# Reading a minibinder's interface with N-acetylglucosamine kinase

Target sequence: MEASRIFAGIEGGATQSRLLFIDEAGKRYGEWSRTGLNCCLDGFDVVADRIAKWIQMAKKEVGIVGPLAAVVMNLLN

Starting binder sequence: NNNPNVMFAAVNASKEEEKEYEKMPERIRRLLGKDVGVFALVQKPPGKMLSPEESAELAIKLADLVKAGKYKEAKELLEEYAKKLQ

This is the structural model for those sequences.
């Protein structure tokens, strides 16, 4: 059970952002939706902090202890 | 022993913004410590984005390529995905 690698996808839209955790088999471990991630409006450092904290909070909520094997994030200009 | 900070970016933004977007994986990883193995960014022109599902599936492929030591192939795959959905 703890041997499964966990992967994340982030869709960072201007008005909505979405985060998904899956394993290699496609089993969904959690999905979250928040307001947008707008680097130009809020600043790149602020958005980086939000994403980092969001990943950490999501891991805690789901009970993932080890590192995520990979994250792909999409940011819209 | 290998100590990779494996980060990739496929960025399509203005020259000034491009630098800032390319720094985002490092900025985020610095805040996370060793909480993420492979960290990749797609920043697209206006149009369709990768869904969270598509992004997570790509993350699996990138992790496998990195595990195999195929870093160039991982970068090319990221760029290919960034273009396909335009």
């Amino acid at each position: 059970m703890e041997a499964s690698r966990i992967f994340a996808g982030i869709e960072g839209g201007a008005t909505q952002s979405r985060l998904l955790f899956i394993d290699e088999a496609g089993k969904r471990y959690g999905e979250w939706s928040r307001t947008g991630l707008n680097c130009c409006l809020d600043g790149f450092d602020v958005v980086a902090d939000r994403i980092a904290k969001w990943i950490q909070m999501a891991k805690k909520e789901v009970g993932i202890v080890g590192p995520l094997a990979a994250v792909v994030m999409n940011l819209l200009n | 022993n290998n100590n990779p900070n494996v980060m990739f970016a496929a960025v399509n933004a203005s020259k000034e913004e491009e630098k800032e977007y390319e720094k985002m994986p490092e900025r985020i990883r610095r805040l996370l410590g060793k909480d993420v193995g492979v960290f990749a960014l797609v920043q697209k022109p206006p149009g369709k984005m990768l869904s969270p599902e598509e992004s997570a599936e790509l993350a699996i492929k990138l992790a496998d390529l990195v595990k195999a030591g195929k870093y160039k192939e991982a970068k090319e795959l990221l760029e290919e995905y960034a273009k396909k959905l335009q």

The target is N-acetylglucosamine kinase from Onchocercidae, possibly one domain of it, and the binder has 86 residues. Binder helix 1 lies against the target's helical face around F44, A48 and A52. Binder strand 2 pairs with target residues A69 to L75, while helix 2 covers the target's sheet around F7, I22 and V72.

All structures and effects on binding here are computed rather than measured, reflecting how a predictive model judges the interface. Each mutant is made from the baseline, the best design so far, and compared with it.

## L to V at position 50

Problem: Binder loop residue L50 rests against target N74. Would this substitution disrupt binding?

Solution: No, predicted binding looks undisturbed. Valine still meets target N74 and also reaches E11, so a shorter hydrophobic side chain seems sufficient. The baseline stays.

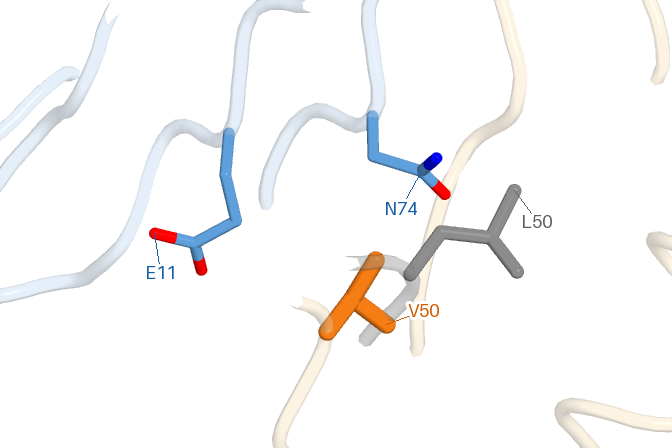
L to V at position 50, with the old side chain gray, the new one orange, and target E11 and N74 blue. Dashes in these pictures mark polar contacts in a single prediction; the description keeps to bonds found in a majority of the models.

## E to I at position 57

Problem: E57, on binder helix 2, only grazes target I22. What is the expected affinity change?

Solution: None to speak of is predicted. Isoleucine also just grazes I22, suggesting a peripheral position, and is not kept.

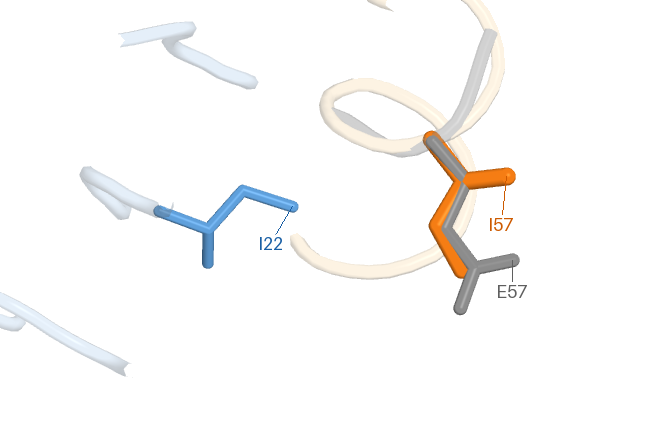
E to I at position 57, beside target I22.

## I to V at position 28, L to W at 41, P to Y at 46

Problem: Binder I28 sits among target A48, I51, A52 and M73, strand residue L41 meets target M73 and L75, and loop residue P46 has no stable partner. How would these substitutions change engagement?

Solution: They leave modelled engagement unchanged, and the baseline stays. Valine loses its contacts and tyrosine brushes target L76, while tryptophan adds target C39, F44 and V47. Its large ring may offset the lost packing.

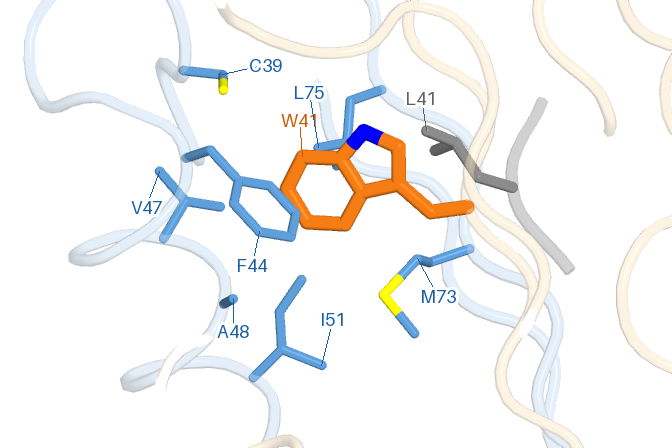
L to W at position 41, among target C39, F44, V47, A48, I51, M73 and L75.

## L to S at position 32, K to W at 34, F to L at 39

Problem: On binder helix 1, L32 contacts target A52, I55 and Q56. Binder loop residue K34 skims target P67, and strand residue F39 covers target V71 and M73. Would these substitutions disrupt binding?

Solution: Yes, predicted binding is disrupted, so the baseline stays. The binder shifts, with tryptophan touching target A52 and the other new residues disengaged. Lost hydrophobic bulk at 32 and 39 may contribute.

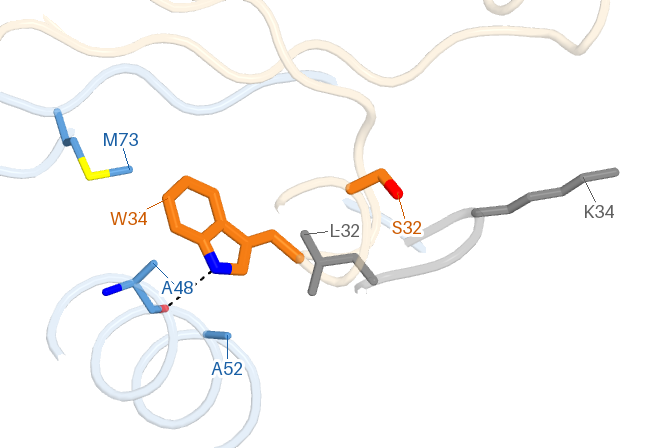
L to S at position 32 and K to W at 34 near target A48, A52 and M73, with the old binder overlaid on the new pose.

## I to R at position 28, K to P at 44, A to V at 56

Problem: Binder I28 occupies the nonpolar patch around target I51, loop residue K44 brushes target L75 to N77, and helix residue A56 meets target I22. What is the expected affinity change?

Solution: A large predicted decrease, so none is kept. Arginine leaves the patch, proline contacts target N74, and valine meets target F7, A8 and I22. Charge in a nonpolar site or crowding under helix 2 could be responsible.

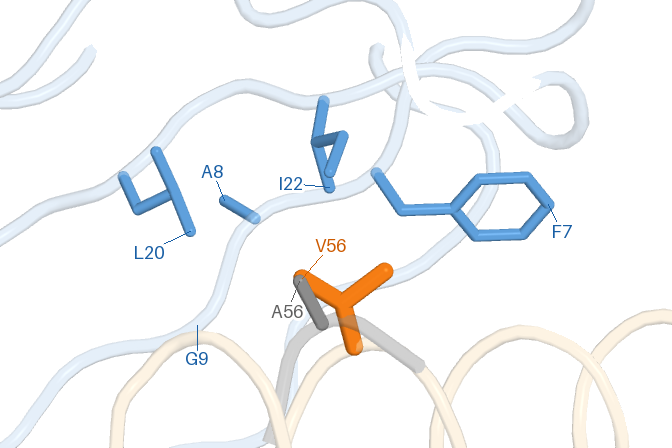
A to V at position 56, with target F7, A8, G9, L20 and I22.

## I to G at position 28, D to N at 35, A to G at 59

Problem: Binder I28 fills that same patch, loop residue D35 bonds to target K59 and the L68 backbone, and helix residue A59 nestles against target F7 and A70 to V72. How would engagement change?

Solution: It weakens in the model, and the baseline stays. The new residues touch the target faintly at most. Glycine removes packing and tends to loosen helices, while asparagine cannot form the salt bridge, so any could contribute.

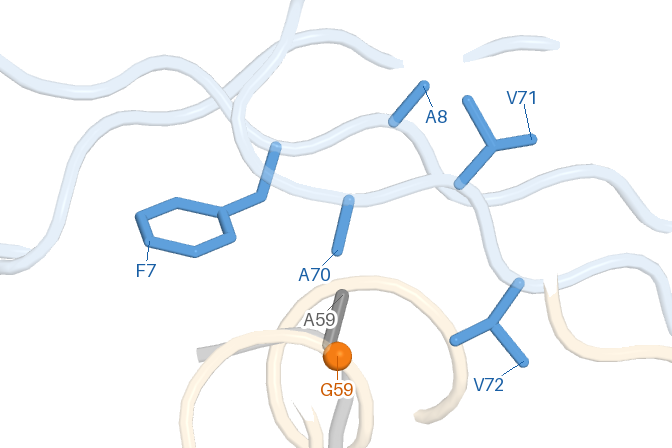
A to G at position 59, facing target F7, A8 and A70 to V72.

## F to R at position 39

Problem: Binder F39 lays its ring on target V71 and M73. Would arginine disrupt binding?

Solution: Yes, binding is predicted to suffer, so phenylalanine stays. Arginine finds no lasting partner, and the binder repositions, pairing its V6 backbone with target L75. A charge probably suits this hydrophobic surface poorly.

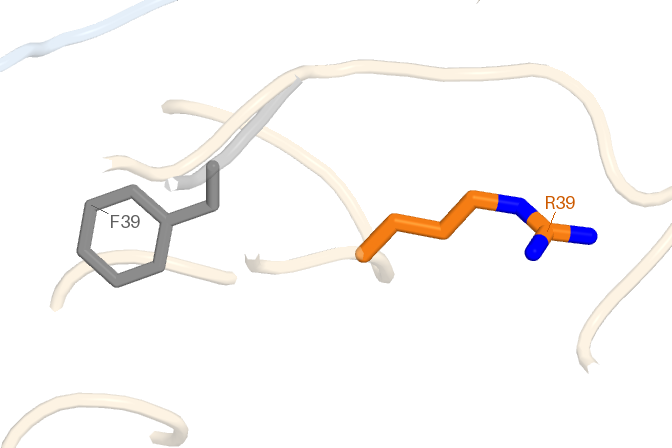
F to R at position 39, with the old binder overlaid on the new pose and no target residue near enough to draw.

## L to R at position 31, G to Y at 37, V to D at 42

Problem: Binder helix residue L31 touches target D49 and A52. On the binder's strand, G37 pairs with target L68, and V42 with target M73 and L75. What is the expected affinity change?

Solution: A decrease is computed, and the baseline stays. Arginine forms a salt bridge with target D49, but both strand positions disengage as the binder moves. Lost strand pairing likely outweighs the new bridge.

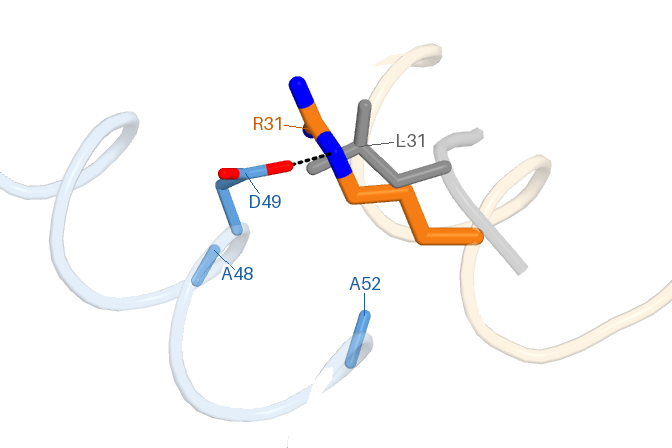
L to R at position 31, beside target A48, D49 and A52.

## L to Y at position 31, V to Y at 38, F to M at 39

Problem: Binder L31 meets target D49 and A52, binder V38 pairs with target A69 and V71, and binder F39 covers target V71 and M73. How would engagement change?

Solution: Predicted engagement weakens, so none is kept. In an altered pose, binder Y31 only skims target A52, and positions 38 and 39 lose hold. Disturbing the strand is again a plausible cause.

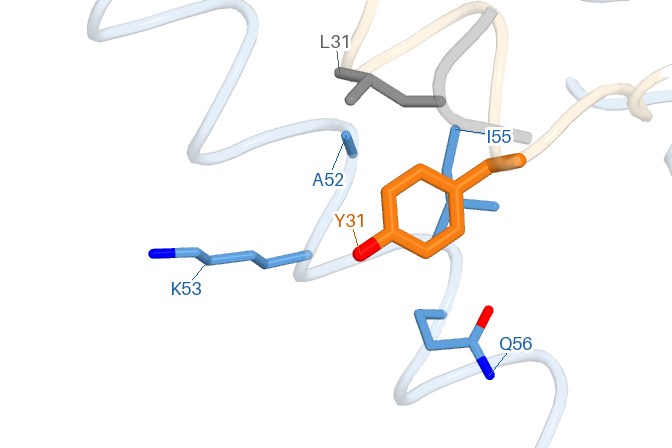
L to Y at position 31 near target A52, K53, I55 and Q56, with the old binder overlaid on the new pose.

## Q to S at position 43

Problem: Q43 ends binder strand 2, against target N77. Would serine disrupt binding?

Solution: No, it enhances predicted binding, and this mutant becomes the baseline. Serine hydrogen-bonds to target N77 and the L75 backbone. A short polar side chain may help fasten the strand's end.

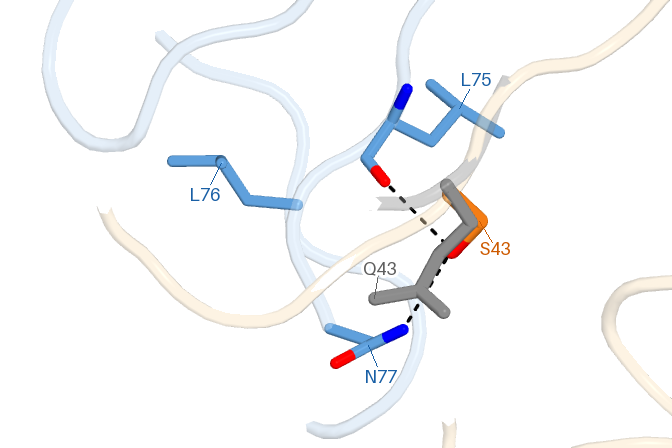
Q to S at position 43, with target L75, L76 and N77.

## E to M at position 20, I to L at 28, S to Q at 51

Problem: Binder helix residue E20 rests on target F44, binder I28 touches target A48, I51, A52 and M73, and binder loop residue S51 grazes target E11. What is the expected affinity change?

Solution: A predicted decrease, so the baseline stays. Methionine keeps target F44 and glutamine hydrogen-bonds to target R18, but leucine retains only target A48 and M73. Its shape may fit less well, although valine lost more contact here in a neutral mutant, leaving the cause uncertain.

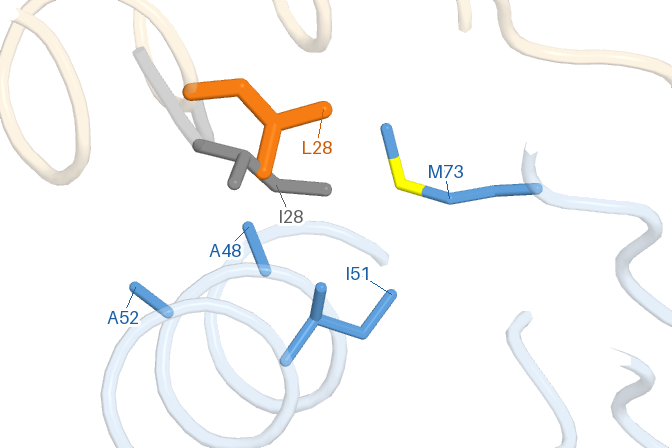
I to L at position 28, among target A48, I51, A52 and M73.

## A to I at position 59

Problem: Binder A59 points its methyl group at target F7 and A70 to V72. How would isoleucine change engagement?

Solution: It greatly weakens modelled engagement, so alanine stays. Isoleucine reaches target G9 and I22 but gives up A70 and V71. The branched side chain probably keeps helix 2 from seating properly.

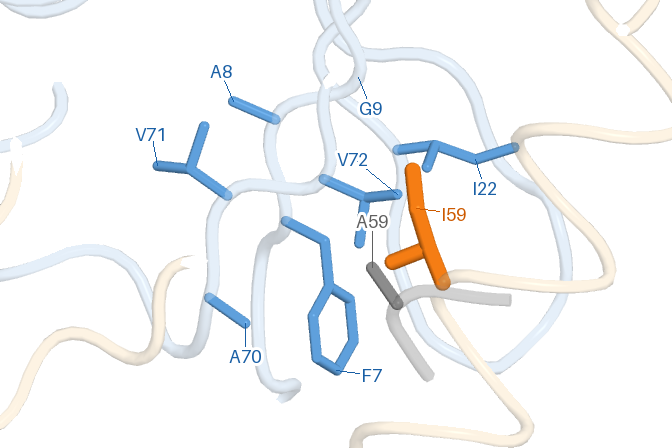
A to I at position 59, against target F7 to G9, I22 and A70 to V72.

## V to P at position 42

Problem: Binder V42 makes backbone hydrogen bonds with target M73 and L75. Would proline disrupt binding?

Solution: No, computed binding looks undisturbed, and the baseline stays. Proline, lacking an amide hydrogen, loses that pairing and touches target N77. New bonds, including one between binder G37 and target A69, may compensate.

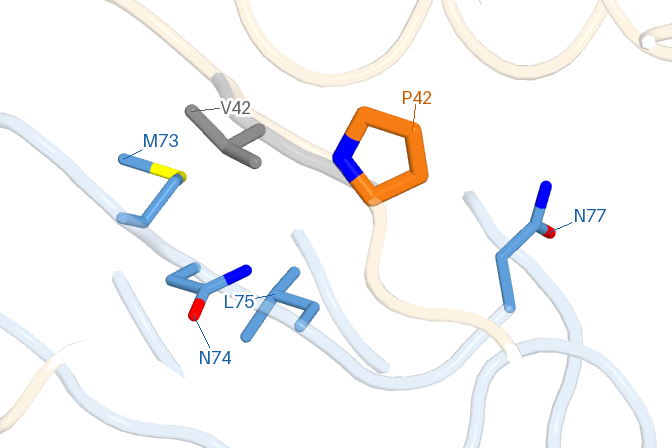
V to P at position 42, near target M73, N74, L75 and N77.

## E to D at position 53, A to H at 59, A to V at 63

Problem: On binder helix 2, E53 forms salt bridges with target R18 and R28, while binder A59 and A63 share target F7. What is the expected affinity change?

Solution: A large decrease is predicted, so none is kept. Aspartate bridges only to target R28, and valine retains F7. Histidine meets target G9, V72 and the I10 backbone. Crowding at 59 would fit the isoleucine result, though the lost bridge may also matter.

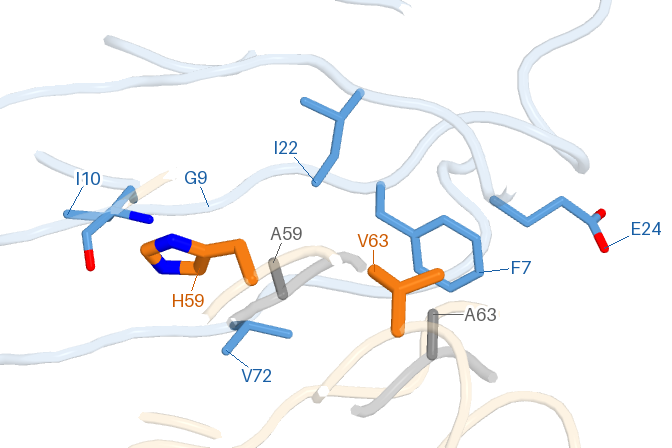
A to H at position 59 and A to V at 63 near target F7, G9, I10 and V72, with the old binder overlaid on the new pose.

## D to E at position 64

Problem: D64, on binder helix 2, forms a salt bridge with target R5 near the like-charged target E24. How would glutamate change engagement?

Solution: It leaves predicted engagement unchanged and is not kept. Both attraction and repulsion persist, which probably explains the tie.

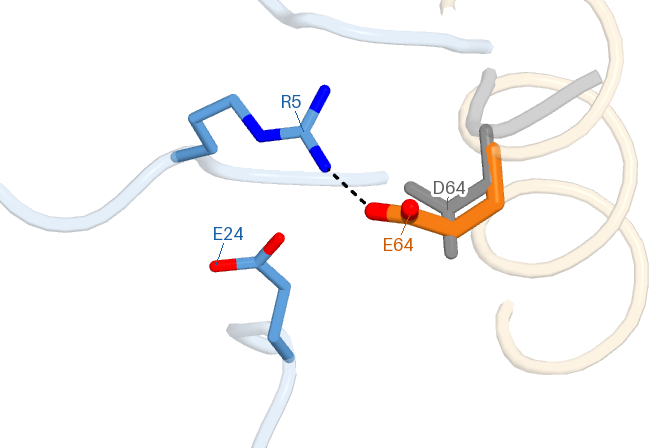
D to E at position 64, with target R5 and E24.

## A to L at position 13, A to V at 40, S to L at 55

Problem: Binder loop residue A13 grazes target N77, and strand residue A40 pairs with target V71 and M73. On binder helix 2, S55 touches target G9 and V72 and hydrogen-bonds to N74. Would these substitutions disrupt binding?

Solution: No, they enhance predicted binding, and all three join the baseline. Binder L13 rests on target N77, binder V40 on target M73 and L75, and binder L55 on target G9, E11, V72 and N74. The strand pairing also slips by one residue. Fuller packing may explain the gain, but no substitution is isolated.

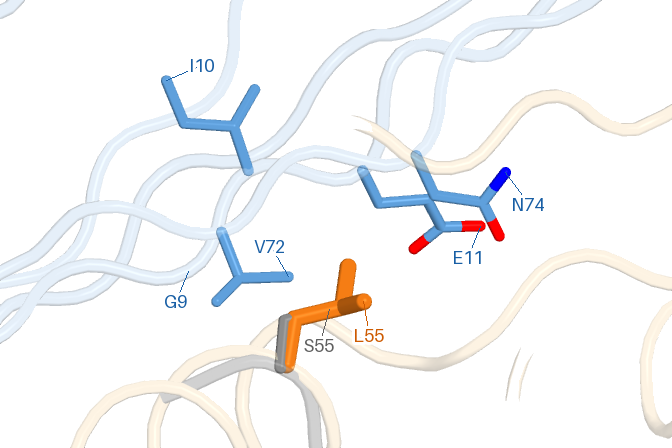
S to L at position 55, over target G9, I10, E11, V72 and N74.

## L to Y at position 31

Problem: Binder L31 now contacts target A48 and A52. What is the expected affinity change with tyrosine alone?

Solution: Essentially none in the model, so the baseline stays. Tyrosine meets target D49 and A52, with a backbone hydrogen bond to Q56. This tolerance suggests that the earlier mutant containing it suffered from its strand substitutions, though the baseline differs.

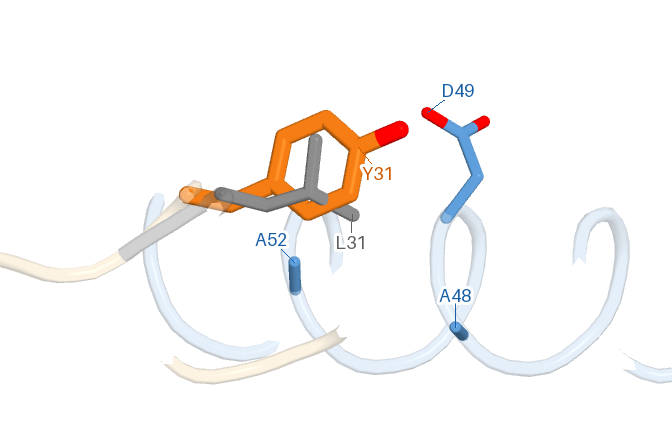
L to Y at position 31, beside target A48, D49 and A52.

## L to Y at position 13, L to M at 41, L to N at 85

Problem: Binder L13 touches target N77, binder L41 pairs with target M73 and L75, and L85 on binder helix 3 meets target N74. How would engagement change?

Solution: It is predicted to weaken, so none is kept. Tyrosine and methionine preserve their contacts, and methionine adds a backbone hydrogen bond to target N74, which asparagine scarcely reaches. These modest changes do not clearly explain the decline.

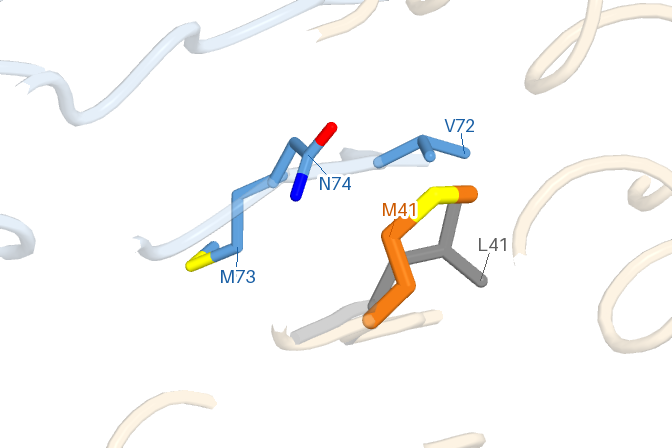
L to M at position 41, alongside target V72, M73 and N74.

## E to T at position 17, E to M at 20, L to N at 50

Problem: On binder helix 1, E17 grazes target N77 and E20 rests on target F44. Binder L50 makes a backbone hydrogen bond to target N74. Would these substitutions disrupt binding?

Solution: Yes, modelled binding is disrupted, and the baseline stays. Threonine and methionine keep similar contacts, but asparagine loses the bond, only brushing target E11 and N74. The loop may prefer a hydrophobic residue, though methionine at 20 also appears in an earlier setback.

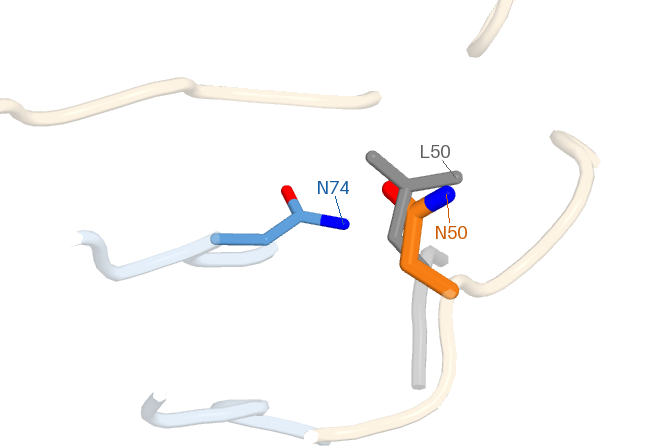
L to N at position 50, next to target N74.

## What the target wants from a binder

The best design overall: NNNPNVMFAAVNLSKEEEKEYEKMPERIRRLLGKDVGVFVLVSKPPGKMLSPEELAELAIKLADLVKAGKYKEAKELLEEYAKKLQ

It carries A to L at position 13, A to V at 40, Q to S at 43 and S to L at 55. Its predicted binding is far better than the starting design's, and its interface is modelled with confidence.

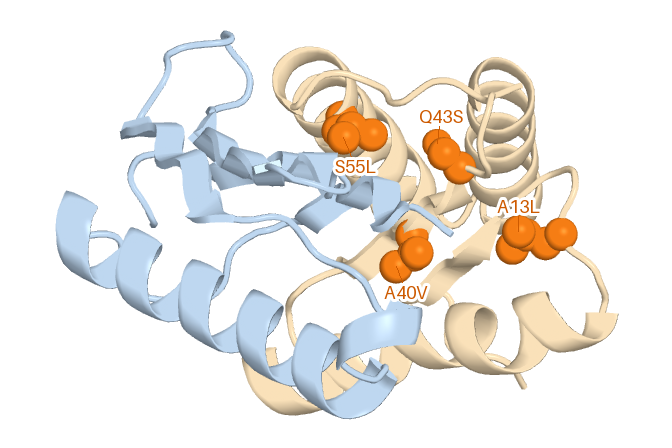
The final complex, with the target pale blue, the binder pale orange, and side chains that differ from the start as orange spheres.

The predictions favor a binder strand paired with target A69 to N77 through G37, F39, L41 and S43, with phenylalanine at 39 and a small hydrogen-bonding side chain at 43. On binder helix 1, they favor hydrophobic Y21, M24, I28 and L32 against the target's helical face. On helix 2, they favor alanine at 59, probably small residues at 56 and 63, and acidic residues at 53 and 64 facing target arginines. Larger hydrophobic residues at 13, 40 and 55 are favored as a group.

Binder positions 31, 50 and 57 tolerate some variation. The predictions argue most clearly against bulk at 59 and arginine at 39, and more tentatively against combinations that strip hydrophobic packing or unpair the strand without making new contacts to compensate.